# Nanobody variants against the NlpC/P60 domain of an NlpC homolog

The target is the NlpC/P60 domain of the probable endopeptidase NlpC homolog from Haemophilus influenzae.

Target sequence: LMGDKALASVYNEWVGTRYRMGGTTKRGIDCSAFMQTTFSEVFGIELPRSTAEQRHLGRKINKSELKKGDLVFFRKNNHVGVYIGNNQFMHASTGQGVTISSLDEKYWARTYTQSRRIM

Starting nanobody (VHH) sequence: EVQLVESGGRLVRTGGSLRLSCAASGRSISDYPMGWFRQAPGKEREVVAAISWSGDLSWHADFVKGRFTISRDNAKNTVYLQMNSLKPEDTAVYYCAASNVLRGNRRYEYWGQGTQVTVSS

Every structure and every effect on binding reported here comes from computation, not experiment.

## Side chains of CDR2 and CDR3

The first mutant carries R103G in the binder's CDR3 (numbering is sequential along each chain). The template, meaning the best design so far, is at this point the starting nanobody, which has no reliable position on the target and hence no assignable contacts. Consider R103G, which is predicted to leave binding as poor as before. Removing the long, charged side chain does not settle the complex.

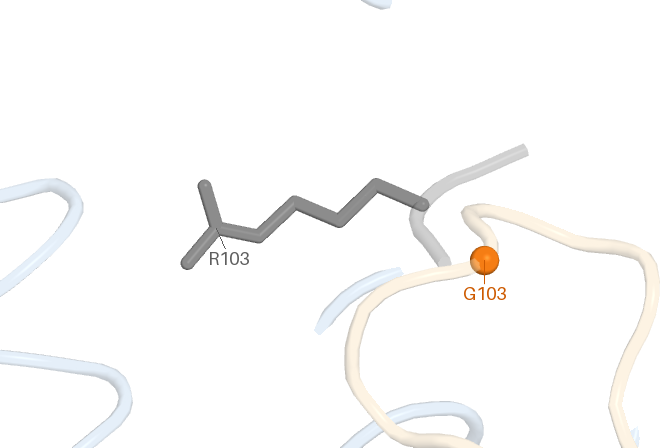
R103G with the old binder laid onto the new pose, the old side chain gray and the new one orange; target residues, blue in close-ups, are too distant to appear here. In every panel, a dashed line is a polar contact in that particular model; the text counts only contacts that most of the models share.

L57E puts an acid in place of a CDR2 leucine, and R107Q removes a positive charge from CDR3. The combined change is neutral for predicted binding. This more negative binder is no more clearly placed than the template.

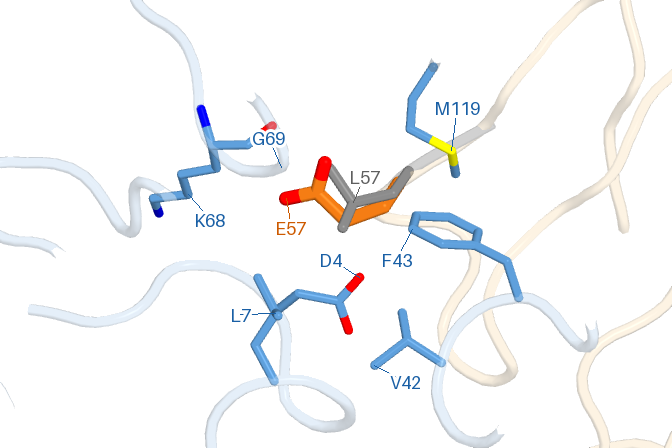
L57E with nearby target residues, including Asp4, Leu7, Phe43 and Lys68.

W53L exchanges a CDR2 tryptophan for a smaller, aliphatic residue. Computationally, the binder carrying W53L binds as poorly as the template. Neither model is dependable enough to show what the ring contributes.

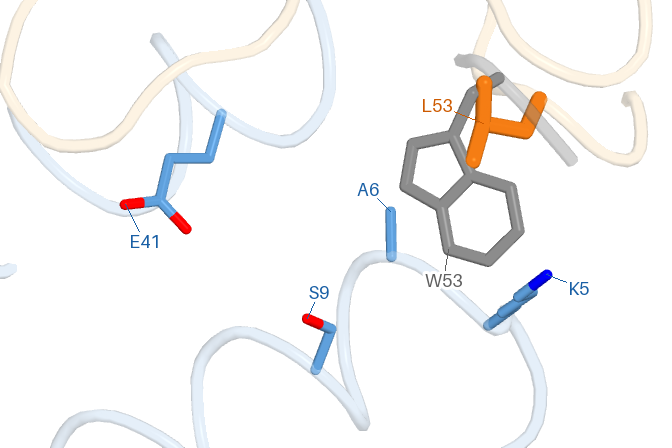
W53L beside target Lys5, Ala6, Ser9 and Glu41.

S58I adds a branched hydrophobic group to CDR2, while R107Y puts an aromatic ring in CDR3. Looking at this pair, the predicted binding verdict is neutral. The added nonpolar surface yields no defined binding mode.

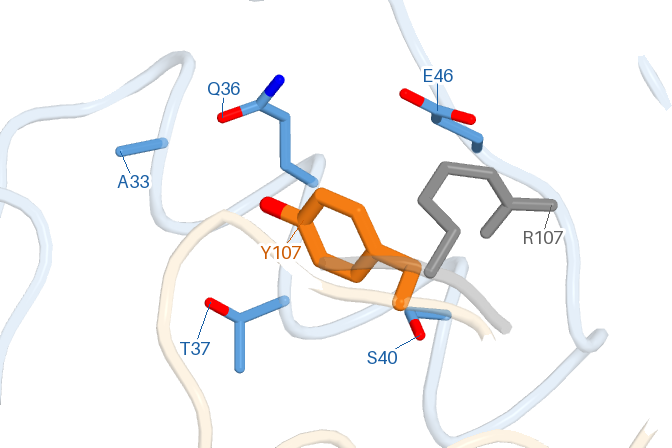
R107Y, with the old binder laid onto the new pose, near target Gln36, Thr37, Ser40 and Glu46.

S58T is a milder replacement at the same CDR2 position, keeping the hydroxyl and adding a methyl group. So, the S58T mutant versus the template: they are expected to bind equally poorly. The binder's position remains uncertain.

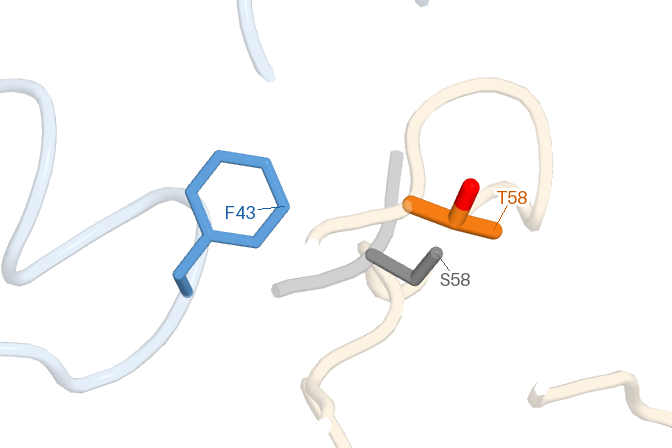
S58T next to target Phe43.

L57W enlarges the CDR2 leucine, and R103K swaps one basic residue for another in CDR3. Consider these replacements, which together tend to leave modelled binding at the same poor level. No contacts can be assigned, and the starting nanobody remains the template.

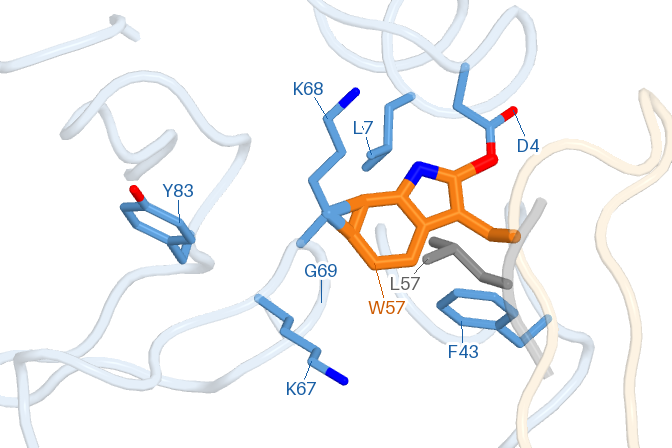
L57W among target residues including Asp4, Leu7, Phe43, Lys68 and Tyr83.

G104R puts a long, basic side chain on a CDR3 glycine. The G104R change helps predicted binding and is carried forward. The binder now takes a defined position, yet Arg104 makes no consistent contact with the target, so direct interactions do not explain the gain. Losing a flexible glycine may restrict the loop to more useful shapes.

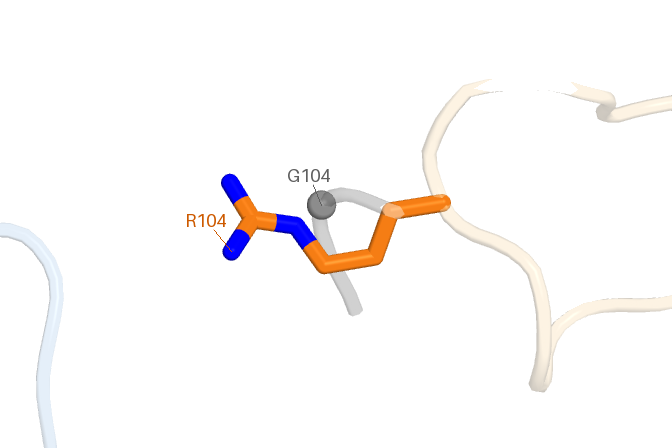
G104R, with no target residue near enough to be drawn.

## Contacts around target Asp4 and Phe43

D56N and L57Y alter neighbors in CDR2. In the template, binder Asp56 lies against target Asp4 and Lys5, hydrogen bonding to the Lys5 backbone despite the like charge of Asp4. Binder Leu57 rests on target Asp4, Leu7, Phe43 and Lys68. Computationally, the binder carrying both replacements binds less well than the template, and its position becomes uncertain. Any relief of charge repulsion may be outweighed by a poor fit of tyrosine, but the two effects cannot be separated.

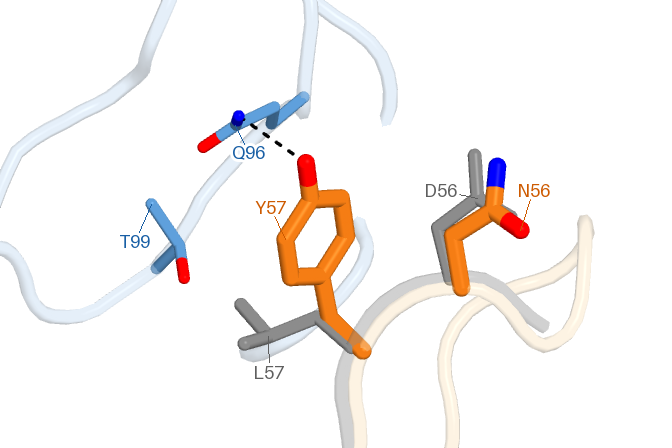
L57Y and D56N, with the old binder laid onto the new pose, near target Gln96 and Thr99.

I51F enlarges a CDR2 residue that only grazes target Val42 and Phe43. Looking at I51F, the predicted binding verdict is probably unfavorable. The mutant has no dependable placement. This position usually points into the nanobody's own core, where a phenyl ring might disturb the support for CDR2.

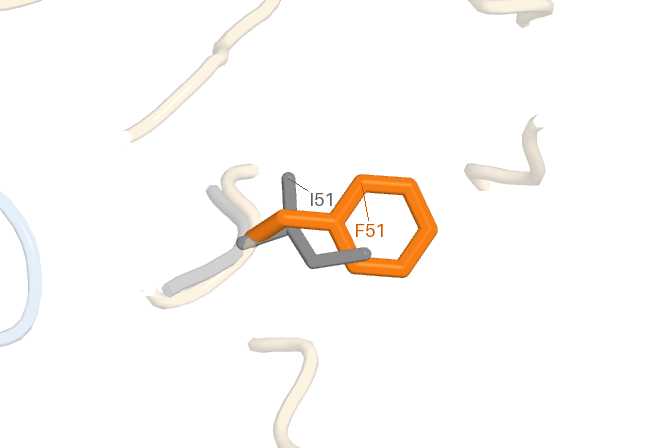
I51F, with no target residue within drawing distance.

R107Q and Y108L change adjacent CDR3 residues. Binder Arg107 brushes target Gly44 and Glu46, while Tyr108 lies on target Gly44 and hydrogen bonds to the backbone of Phe43. So, the double mutant versus the template: the mutant is predicted to bind more weakly. Its binding mode is unresolved. A leucine side chain cannot form a hydrogen bond, which is a plausible cause, although R107Q may contribute.

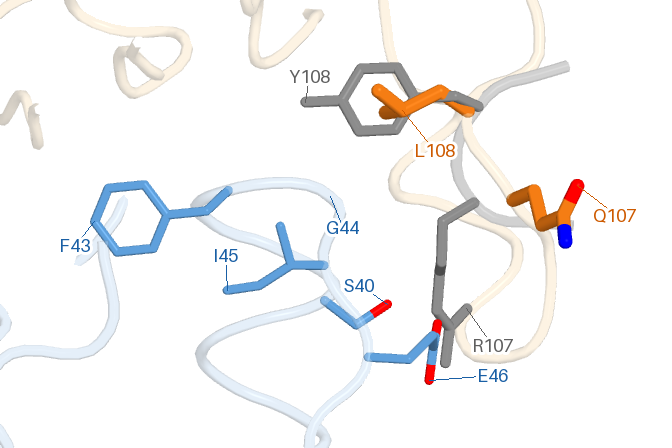
Y108L and R107Q with target Ser40, Phe43, Gly44, Ile45 and Glu46.

S54D replaces a CDR2 serine in light contact with target Asp4, Lys5 and Ala6. Consider S54D, which tends to worsen predicted binding. The complex loses its defined arrangement, possibly because another carboxylate near target Asp4 and binder Asp56 concentrates too much negative charge. The template still carries G104R alone.

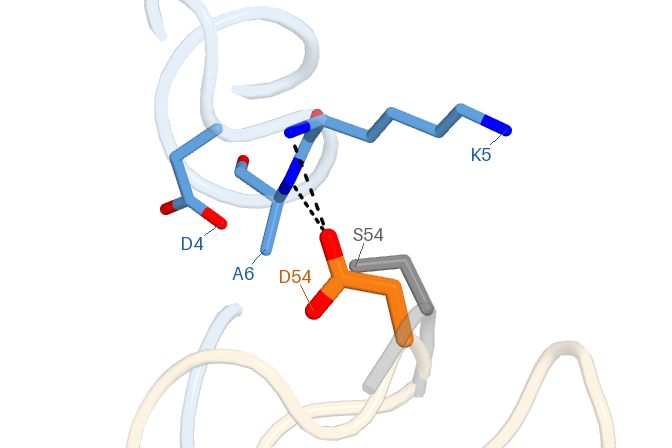
S54D facing target Asp4, Lys5 and Ala6.

P33V in CDR1 is paired with S99K in CDR3. Binder Pro33 sits against target Val42 and Phe43, whereas Ser99 scarcely reaches target Gly44. The paired change greatly helps predicted binding, and both replacements enter the template. Val33 keeps the proline's hydrophobic partners, and Lys99 now lies firmly against Gly44. Elsewhere, binder Trp59 and Lys65 gain hydrogen bonds to the backbone of target Ile118, while binder Arg104 comes near the like charge of target Lys26. Valine may suit the local backbone better and lysine may fill a gap, but neither can be credited alone.

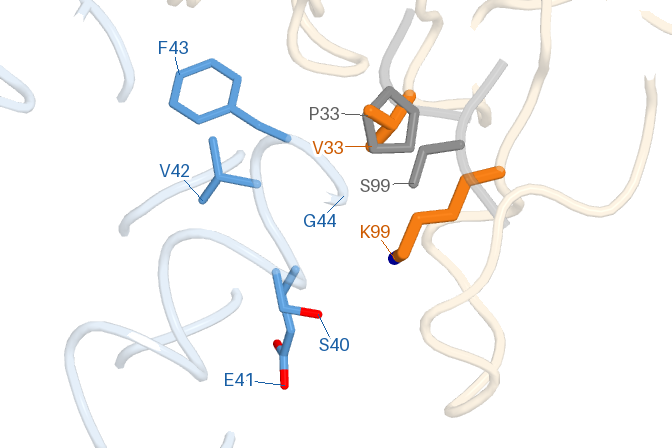
P33V and S99K along the target stretch from Ser40 to Gly44.

## The interface rim and the base of CDR3

N105R adds a positive charge at a CDR3 position with no persistent target contact. Computationally, the binder carrying N105R binds comparably to the template, and the replacement is not kept. Arg105 also finds no partner, which probably accounts for the tolerance. Binder Asp56 gains a hydrogen bond to the target Asp4 backbone and binder Trp59 meets target Met119. Meanwhile, binder Lys65 loses its bond to target Ile118, and Arg104 no longer lies near target Lys26.

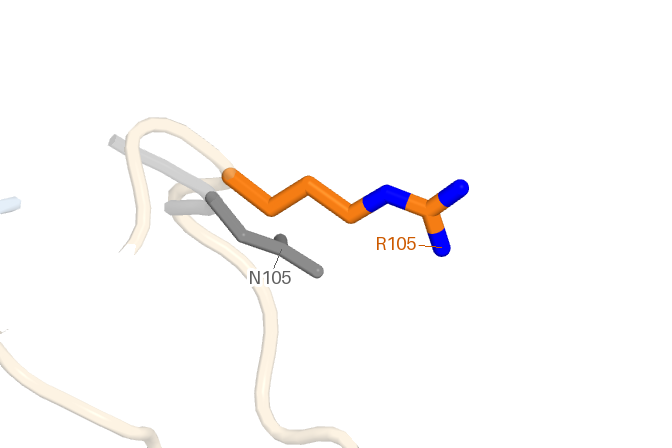
N105R, with no target residue close enough to show.

Y32F removes the hydroxyl from a CDR1 tyrosine that does not steadily engage the target. Looking at Y32F, the computed binding verdict is neutral, and the template is unchanged. Phe32 is likewise unengaged, suggesting that the hydroxyl matters little. Binder Trp59 and Lys65 now touch target Met119, and the Lys65 hydrogen bond moves from the backbone of Ile118 to that of Met119. Binder Arg104 again parts from target Lys26.

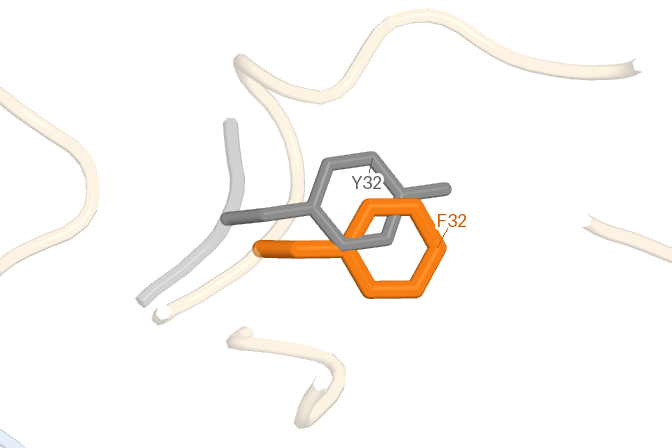
Y32F, with no target residue in range.

D56Y replaces the CDR2 aspartate, which in this template contacts target Met2 and Gly3 and hydrogen bonds to the Gly3 backbone. So, the D56Y mutant versus the template: the mutant is expected to bind far more weakly. It can no longer be placed reliably. A bulky ring probably cannot reproduce the close backbone contact of a short carboxylate. The earlier mutant containing D56N is also consistent with a preference for aspartate, though it does not isolate that replacement.

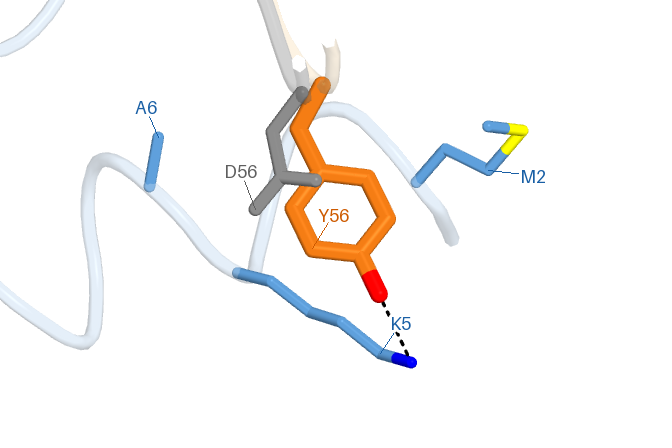
D56Y, with the old binder laid onto the new pose, near target Met2, Lys5 and Ala6.

V101A trims a CDR3 valine that has no stable contact with the target. Consider V101A, which tends to improve predicted binding and joins the template. Ala101 makes no steady contact either, and the hydrogen bond from binder Lys65 to target Ile118 disappears. The contacts do not explain the gain; a smaller side chain may let the loop settle more easily.

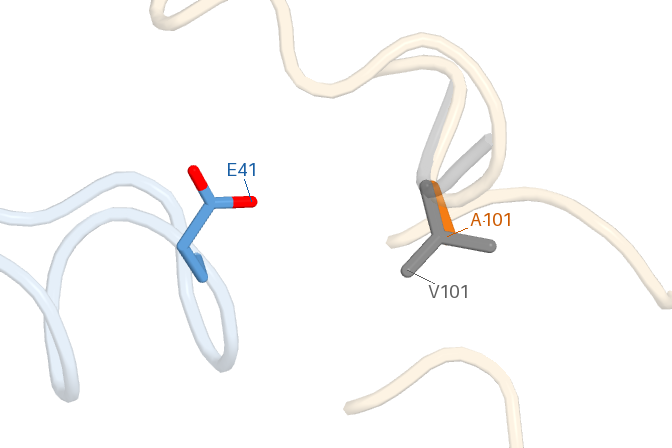
V101A near target Glu41.

R104A and R106Q remove positive charges from CDR3. Binder Arg104 now lies against target Glu13 and forms a salt bridge with it, though target Lys26 is close by. Binder Arg106 only skims target Ser40. The double change severely hurts predicted binding and is not retained. No defined complex remains. Loss of the salt bridge is a likely reason, in keeping with the effect of G104R alone, but R106Q may share responsibility.

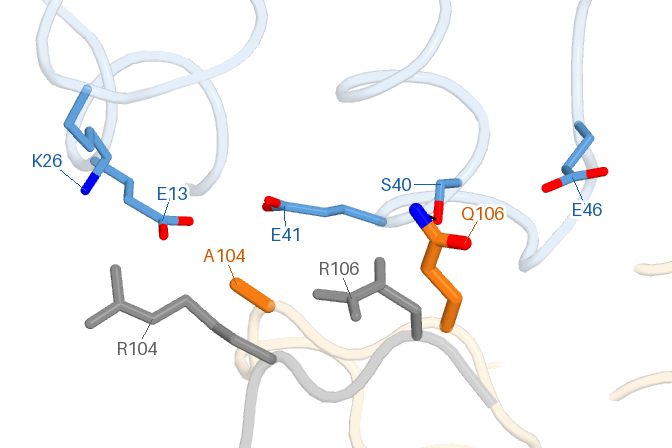
R106Q and R104A with target Glu13, Lys26, Ser40, Glu41 and Glu46.

S58T in CDR2 is combined with K99R at the base of CDR3. Binder Ser58 has marginal contact with target Phe43 and Met119, and Lys99 rests on target Gly44. Computationally, the binder carrying both replacements binds much less favorably than the template, and its placement is uncertain. The broad guanidinium group may not fit where lysine does, or threonine's methyl may crowd CDR2. The earlier neutral result for S58T does not decide the matter, because that template had no defined interface to lose.

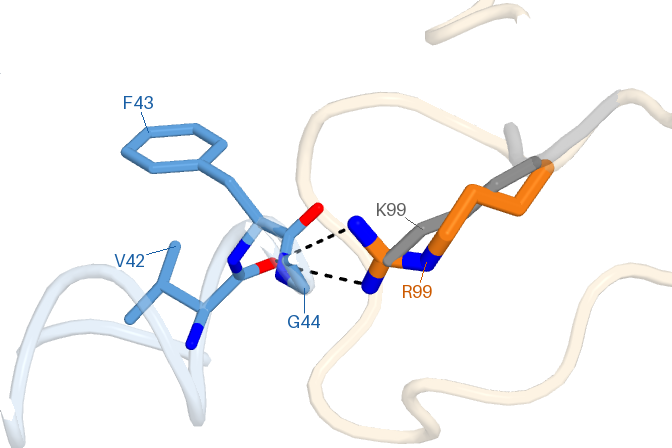
K99R, with the old binder laid onto the new pose, beside target Val42, Phe43 and Gly44.

## The whole interface

The best design carries P33V, S99K, V101A and G104R. It is predicted to bind far better than the starting nanobody, and its interface is modelled with moderate confidence.

Final sequence: EVQLVESGGRLVRTGGSLRLSCAASGRSISDYVMGWFRQAPGKEREVVAAISWSGDLSWHADFVKGRFTISRDNAKNTVYLQMNSLKPEDTAVYYCAAKNALRRNRRYEYWGQGTQVTVSS

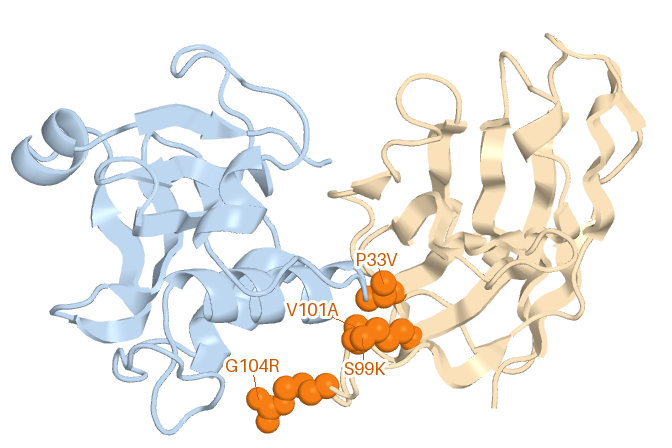
The final complex, with the target pale blue, the binder pale orange and the side chains that differ from the start as orange spheres.

The predictions favor hydrophobic cover for target Val42 and Phe43. Binder Val33 and Leu57 contact both, with Ala50 and Trp59 also meeting Phe43. Leu57 extends to target Leu7, Lys68 and Met119, and Trp53 covers target Lys5 and Ala6. Aromatic residues able to hydrogen bond suit the surrounding backbone: binder Trp59 bonds to target Ile118, and Tyr108 to target Phe43. Binder Tyr108 and Lys99 lie over target Gly44, with the benefit of Lys99 seen only together with Val33.

At the rim, the predictions favor a binder with aspartate at 56, a small residue at 101, and arginine at 104 within reach of target Glu13. The replacements tried at binder positions 32 and 105 make little difference. The models disfavor an acid at 54, tyrosine at 56 and probably phenylalanine at 51. They also disfavor the pairs D56N with L57Y, R107Q with Y108L, R104A with R106Q, and S58T with K99R, so even conservative replacements near target Phe43 and Gly44 call for caution.